The target is a bacterial transcriptional regulator of the ArsR family. Its site combines a helical surface with neighboring strands and a loop, and a 90-residue minibinder met it mainly through helices 3 and 4.

Target sequence: MDKVVNEVIVNKVAAALPEEEILYDVAELFKVFGDSTRIRIICALFESEMCVYDLAACLEMTQSAISHQLRILKQANLVKFRRDGKLMYYSLDDEHVKQIFDAGYKHVIE

Starting binder sequence: RFDVNDPEFLREFMRELRALAAYLRRRGDRRGARLVSDFIRDFRENDYTNQEFFSAFTPFMMELDDAASDEEELDDLDRYFLRFLRIFDQ

A model of the two together, with the target as the first chain:
């Protein structure tokens, strides 16, 4: 009983914590966002779907480097693609990807 | 500097693809091994531009990731992918 300053608050917080497994998954997701190159790709995809060639040109990167980052983003379910003839066009997987970026961006510029 | 028609690229890339196919067969990943065999066939039977190559290669690796049976296989696919990137950028 004497181990804490405010037992009421400690118990309330403990009961409200999400499951540890979920918190781990959230941390892993943020590690994927924690790369400036991946952030630049995510930002490029806000305006339009893009193929690897155009992403590489836009961001001044090699196509192999873009392919590498897209594979990481796809594994994290942050991007999707569609086929149009011989080209593949990449876009953000859902609205949550932009929402996560927007929250971070707003925090940084405030 | 990447050129899909460079003979050194073609030799090294095909060698690594065959090694990957053999690895996937040893793992028992039949879908992955078929994906590699299909990619090799399509690559040999078609003339690719550099743009078309990367458009085909990136989703090919993503499909191998989807077919992978466990995290050990995914780690090994990462190692193969990095070797492919080295071949592309030499």
């Amino acid at each position: 009983m004497d181990k804490v300053v405010n037992e009421v608050i400690v118990n309330k917080v403990a009961a409200a914590l999400p499951e540890e497994e979920i918190l781990y998954d959230v941390a892993e997701l943020f590690k994927v966002f924690g790369d400036s190159t991946r952030i630049r790709i995510i930002c490029a995809l806000f305006e339009s779907e893009m193929c690897v060639y155009d992403l590489a040109a836009c961001l001044e990167m090699t196509q192999s480097a873009i392919s590498h980052q897209l594979r990481i983003l796809k594994q994290a379910n942050l991007v999707k693609f569609r086929r149009d003839g011989k080209l593949m066009y990449y876009s953000l997987d859902d609205e949550h990807v932009k929402q996560i970026f927007d929250a971070g961006y707003k925090h940084v510029i405030e | 500097r990447f050129d899909v028609n460079d003979p050194e690229f073609l030799r090294e890339f095909m060698r690594e693809l065959r090694a990957l196919a053999a690895y996937l067969r040893r793992r028992g990943d039949r879908r992955g091994a078929r994906l590699v065999s299909d990619f090799i066939r399509d690559f040999r039977e078609n003339d690719y531009t550099n743009q078309e190559f990367f458009s085909a290669f990136t989703p090919f690796m993503m499909e191998l990731d989807d077919a992978a049976s466990d995290e050990e296989e995914l780690d090994d696919l990462d190692r193969y992918f990095l070797r492919f990137l080295r071949i592309f950028d030499q």

The target's helices contributed V52, Y53 and residues from Q63 to Q75, its strands F81, R83, L87, M88 and Y90, and its loop K86. Each trial made one or two replacements in the parent sequence, meaning the best design up to that point. All structures and binding outcomes here are predictions, with no experiment behind them.

## Trial 1: Q51L+T58E

In binder helix 3, Q51 rested against target Y53, and T58 hydrogen-bonded to target S67. Against the parent sequence, the Q51L+T58E variant lost on predicted affinity. It could not be placed reliably on the target. The longer, charged glutamate may have fitted poorly beside S67, but either replacement could have been responsible.

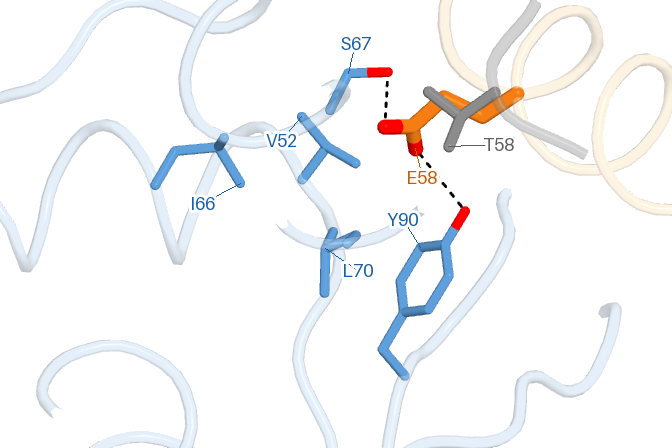
T58E, with the old side chain in gray, the new one in orange, and target V52, I66, S67, L70 and Y90 in blue. These views use one predicted model apiece and draw its polar contacts as dashes; the text follows the consensus of the predictions, so the two can differ.

## Trial 2: L77D

L77D changed a helix 4 leucine that only grazed target R71. Modelled binding was far weaker than the parent's, and no dependable complex emerged. So slight a contact does not explain the loss; perhaps the leucine supported the binder's own fold, where a charge would be costly.

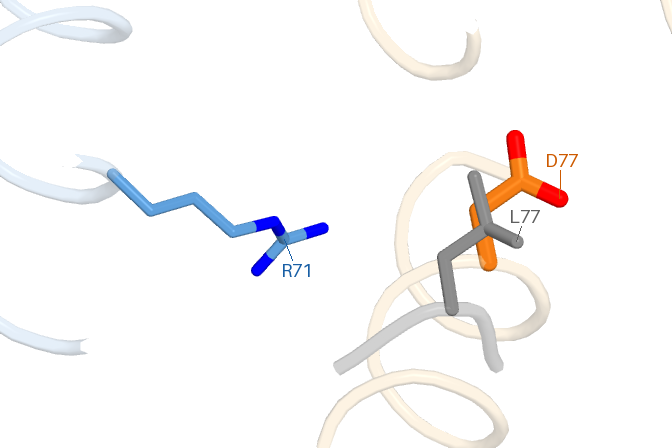
L77D beside target R71.

## Trial 3: E8D

E8D shortened an acidic residue in helix 1 that had no lasting contact with the target. In this variant, predicted recognition of the target was essentially intact. Aspartate kept the charge and also stayed off the interface, which probably explains the tie. The parent was retained.

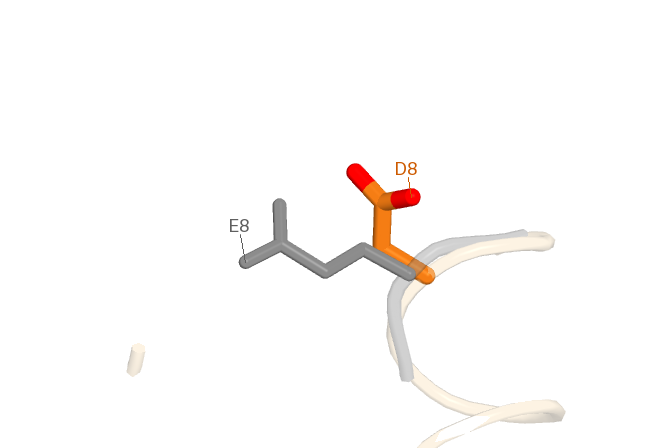
E8D, with no target residue near enough to be drawn.

## Trial 4: S55D

S55, in helix 3, lay against target L87. The S55D variant roughly tied with the parent on computed affinity and was not kept. The aspartate only brushed target V52, K86, L87 and M88. Elsewhere, binder D47 and Y48 reached target K86 and binder F54 reached target S67, while binder F88 left target S64. Gains and losses may have cancelled.

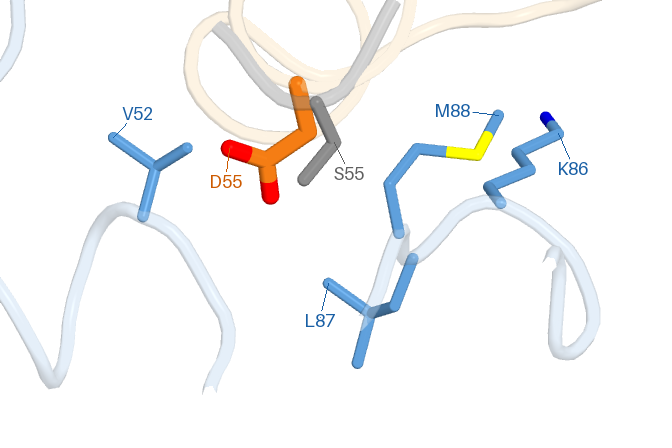
S55D among target V52, K86, L87 and M88.

## Trial 5: S55L+M62W

Along helix 3, S55 touched target L87, while M62 nestled among target L70, K74, F81 and Y90. Relative to the parent, S55L+M62W was predicted to bind far more weakly. No reliable arrangement was found. A rigid tryptophan may have overfilled a space suited to flexible methionine, although the leucine could also have contributed.

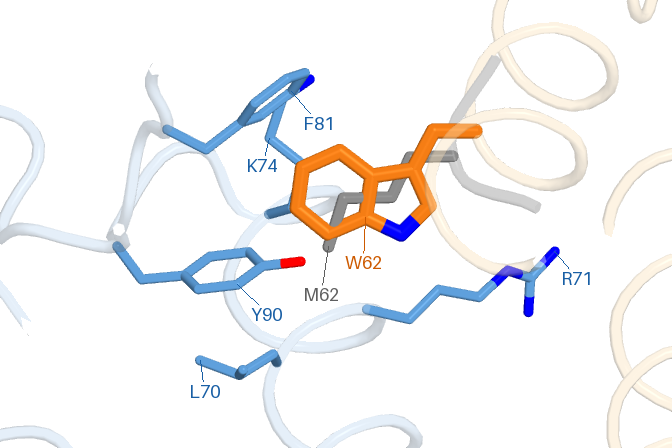
M62W among target L70, R71, K74, F81 and Y90.

## Trial 6: N50K+T58Q

Also in helix 3, N50 skimmed target Q63, and T58 made its hydrogen bond to target S67. In the N50K+T58Q variant, modelled recognition was poorer, and the binder's position was uncertain. Glutamine can form hydrogen bonds but may have been too long for this one. Its effect could not be separated from the lysine's.

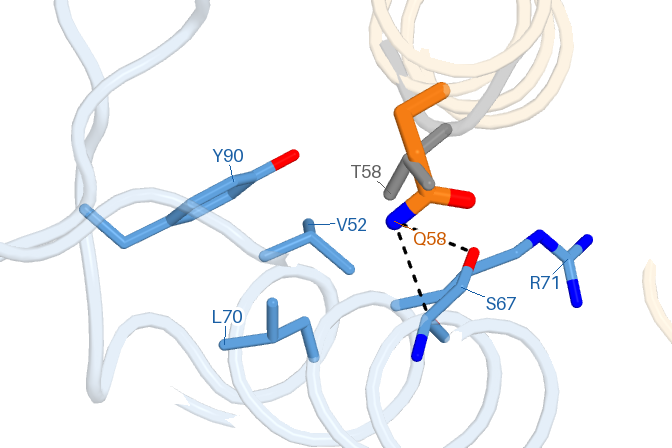
T58Q near target V52, S67, L70, R71 and Y90.

## Trial 7: T58W

T58W replaced only the threonine that sat against and bonded to target S67. Against the parent sequence, this variant lost heavily on predicted affinity. It had no convincing placement. Tryptophan removed the hydroxyl and added bulk, and since all three larger residues tried here appeared in losing variants, space near S67 was probably limited.

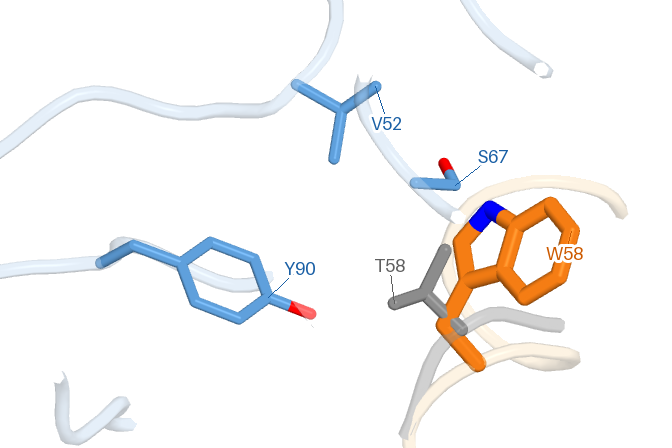
T58W near target V52, S67 and Y90.

## Trial 8: F88T

F88, near the end of binder helix 4, leaned on target S64. Computed binding for F88T was about equivalent to the parent's, and the parent stayed. The smaller threonine scarcely reached S64, suggesting that the aromatic contact had added little.

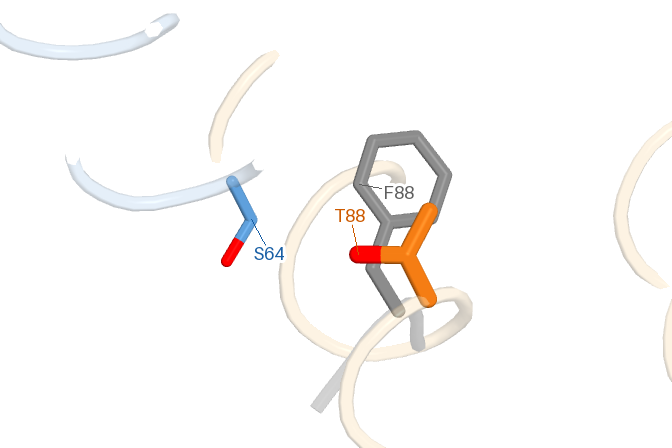
F88T beside target S64.

## Trial 9: P59A

P59 sat within helix 3, against target F81 and M88. In the P59A variant, predicted recognition of the target was better, and it became the parent sequence.

Alanine kept both contacts. Binder D47 and Y48 engaged target K86, and binder F54 moved from target S64 to S67, while binder L85 left target H68 and binder F88 left S64. Similar gains had accompanied the S55D tie, so they were unlikely to be the whole explanation. Proline lacks the backbone NH that helices use for hydrogen bonding, and alanine plausibly made helix 3 more regular.

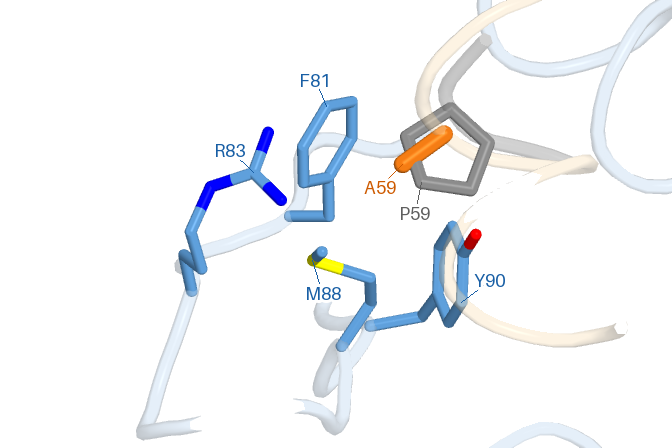
P59A near target F81, R83, M88 and Y90.

## Trial 10: Y48E+E52N

Y48, in a binder loop, lay along target K86, and E52 in helix 3 touched target K86 and L87. Against the new parent, the Y48E+E52N variant lost on modelled affinity.

E48 formed a salt bridge with K86, and N52 still touched that lysine. Although other contacts appeared, binder D47 and T58 lost their hydrogen bonds to target K86 and S67, and positions 52 and 55 both left L87. The added charge pair apparently could not make up for this.

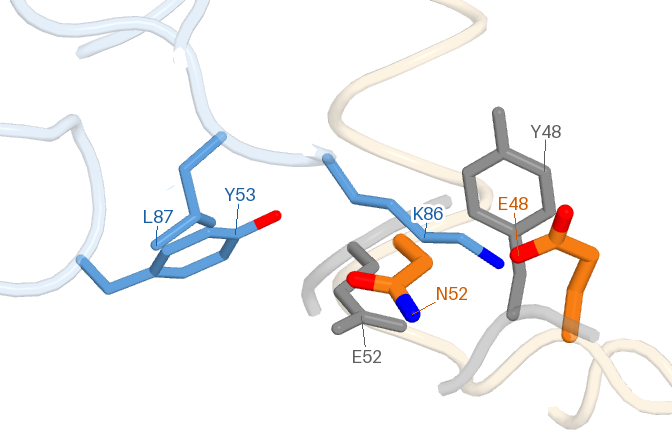
Y48E+E52N near target Y53, K86 and L87.

## Trial 11: S55A

In this parent, binder S55 both touched target L87 and hydrogen-bonded to the backbone of target M88. S55A was predicted to bind more weakly than the parent. Alanine made only glancing contact with target Y53 and M88, though binder F54 regained target S64. Losing the hydroxyl was the likely cost. The earlier tie with aspartate involved a polar replacement, in a parent that lacked this bond.

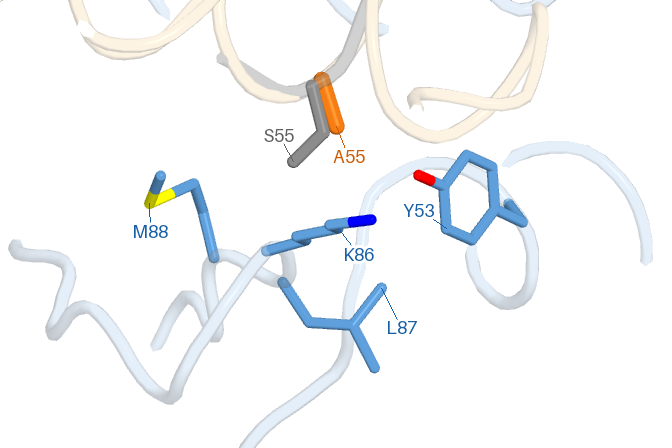
S55A near target Y53, K86, L87 and M88.

## Trial 12: D65E+L74H

D65 in helix 3 formed a salt bridge with target R71 and a hydrogen bond with target Q75, which L74 in helix 4 lightly touched. In the D65E+L74H variant, computed recognition was far poorer. No trustworthy complex was available to explain why. The longer acid may have misaligned the polar contacts, or histidine may have disturbed the binder's packing.

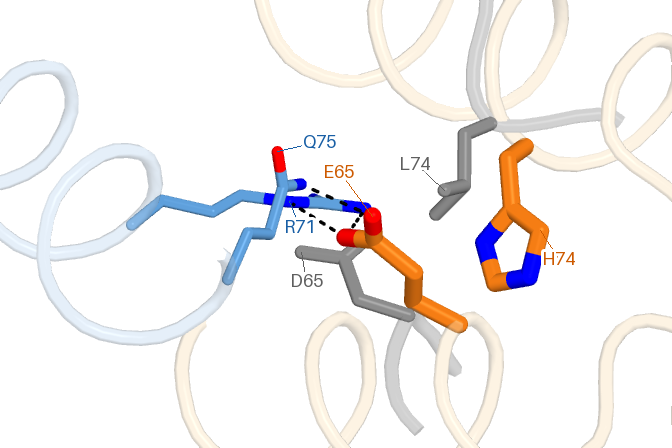
D65E+L74H beside target R71 and Q75.

## Trial 13: Q51K+D65S

Binder Q51 lay on target Y53 with a backbone hydrogen bond, while binder D65 held target R71 and Q75. The Q51K+D65S variant lost to the parent by a wide margin on predicted affinity. K51 still touched Y53, without that bond. S65 hydrogen-bonded to R71 but gave up the salt bridge and Q75. Removing an acid and adding a base could each have been unfavorable against this positively charged site.

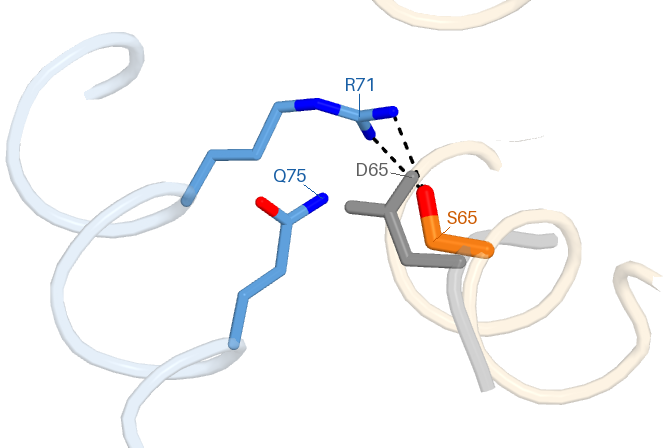
D65S beside target R71 and Q75.

## Trial 14: L74F

L74F enlarged the helix 4 leucine that just reached target Q75. Modelled binding was weaker than the parent's. Phenylalanine pressed against target R71 and Q75 and made a backbone hydrogen bond to R71, and helix 4 gained contacts with target H68. However, binder T58 left target S67, and binder A59 left target F81. Extra bulk in one place may have levered helix 3 away in another.

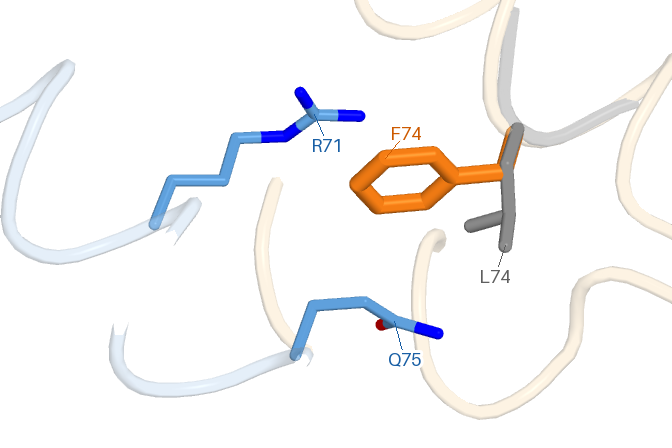
L74F beside target R71 and Q75.

## Trial 15: E63A+F81L

E63 in helix 3 formed a salt bridge with target R83, and the binder's own F81, in helix 4, covered target S67, H68 and R71. In the E63A+F81L variant, predicted recognition was much poorer. Alanine had no stable target contact, while leucine kept H68 and R71 but missed S67. The lost charge pair, the smaller packing surface or both could account for the drop.

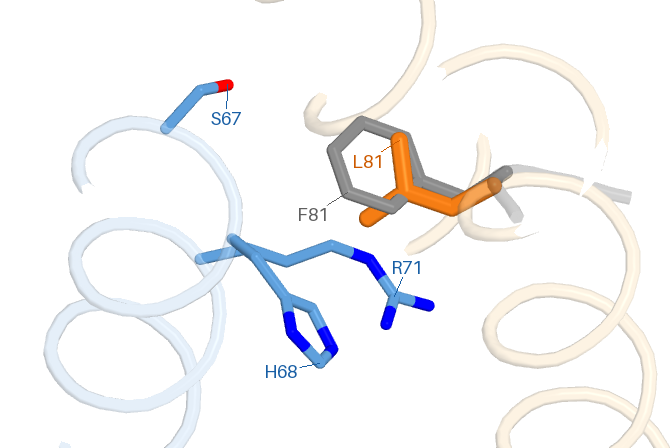
Binder F81L near target S67, H68 and R71.

## Trial 16: A59S+D78F

A59 in helix 3 touched target F81 and M88, and D78 in helix 4 paired with target R71. Against the parent sequence, the A59S+D78F variant lost heavily on computed affinity, with no dependable placement. Phenylalanine cannot make a salt bridge, and serine would bring a hydroxyl to a nonpolar patch, so either might have hurt.

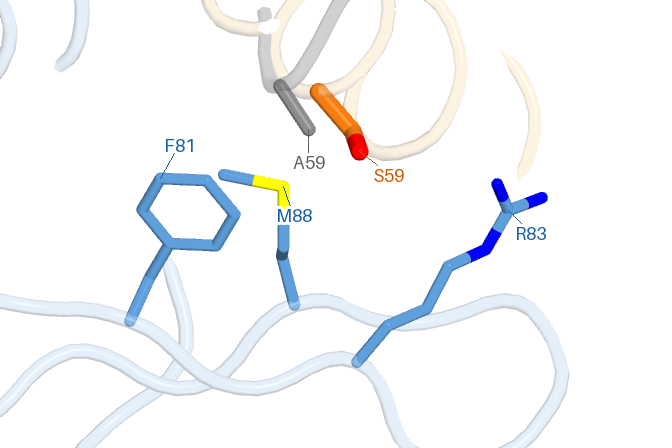
A59S near target F81, R83 and M88.

## Trial 17: A56S+D78E

A56 in helix 3 grazed target K86 and M88, while binder D78 had its salt bridge to target R71. Compared with the parent, A56S+D78E was predicted to bind more strongly, and both replacements were carried forward.

S56 hydrogen-bonded to the backbone of K86. E78 kept the salt bridge and added a hydrogen bond to target H68, and binder D65 settled against R71. Each small extension seemed to reach a new polar partner, but neither was tested alone.

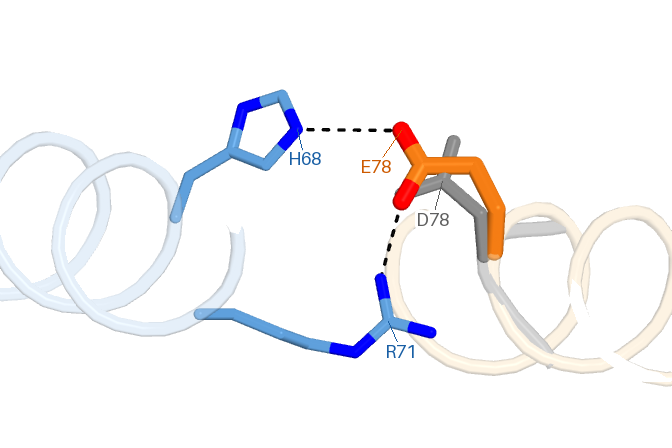
D78E beside target H68 and R71.

## Trial 18: M61R+D89N

M61 in helix 3 lightly touched target R71, and D89 in helix 4 hydrogen-bonded to target S64. In the M61R+D89N variant, modelled recognition was far poorer than in the updated parent. The complex was too uncertain to interpret. An arginine near R71 may have been repelled, and the loss of an acid at position 89 may also have mattered.

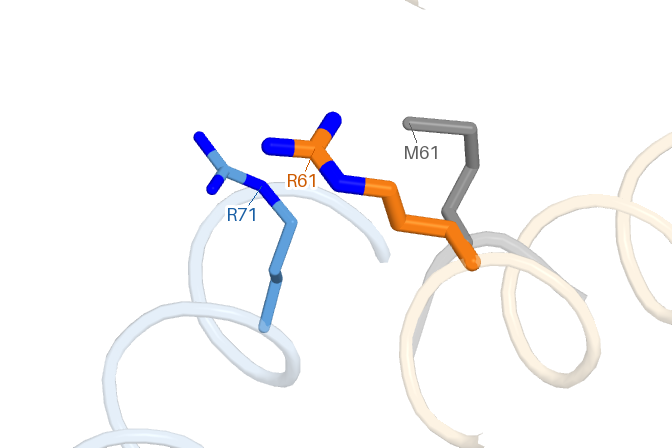
M61R beside target R71.

## Trial 19: Q51I

Q51, early in helix 3, rested on target Y53. Against the parent sequence, the Q51I variant won on predicted affinity and was kept. Isoleucine touched the same tyrosine, so no new partner explained the gain. A nonpolar side chain may simply have suited the aromatic ring better than an amide. Leucine had appeared here in a losing variant, but only together with T58E.

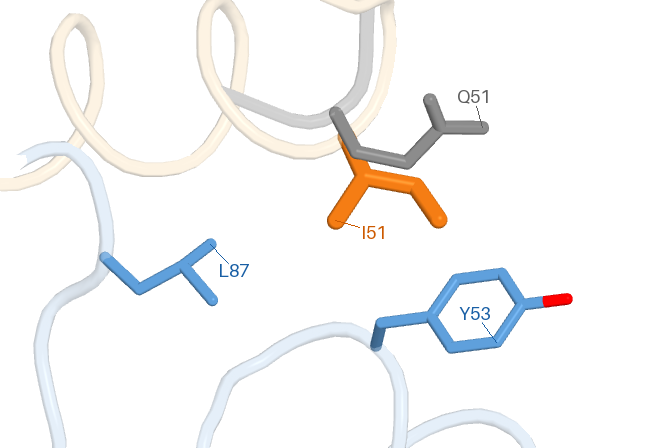
Q51I near target Y53 and L87.

## What the predictions favor

The best design overall carried Q51I+A56S+P59A+D78E. It was predicted to bind far better than the starting design, and its interface was modelled with confidence.

Final binder sequence: RFDVNDPEFLREFMRELRALAAYLRRRGDRRGARLVSDFIRDFRENDYTNIEFFSSFTAFMMELDDAASDEEELDDLERYFLRFLRIFDQ

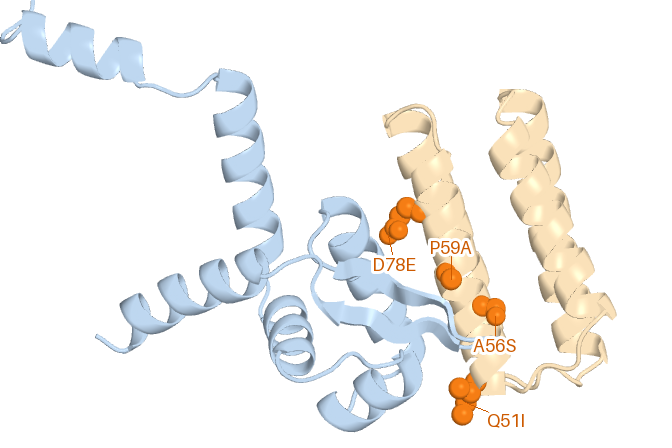
The whole final complex, with the target in pale blue, the binder in pale orange and side chains that differ from the start as orange spheres.

The predictions favored an interface carried by helix 3, with side chains of modest size. Single replacements supported isoleucine at 51 against target Y53, serine at 55 for the backbone of target M88, threonine at 58 against target S67, and alanine over proline at 59 against target F81 and M88. Binder F54, M62 and F81 supplied broader packing, although none was varied alone.

Around that center, the favored design matched the target's positive charges with acids: binder E63 with target R83, D66 with target K74, and D65 and E78 with target R71. Serine at 56 and glutamate at 78 were favored as a pair, adding hydrogen bonds to target K86 and H68. Binder positions 8 and 88 tolerated the replacements tried.

The predictions argued against large residues at 58, phenylalanine at 74 and aspartate at 77. Less certainly, because the evidence came from paired replacements, they also argued against bulk at 62, added positive charge and removal of the acids facing the target's arginines. Extra contacts did not help when they came at the expense of helix 3's hold on the target.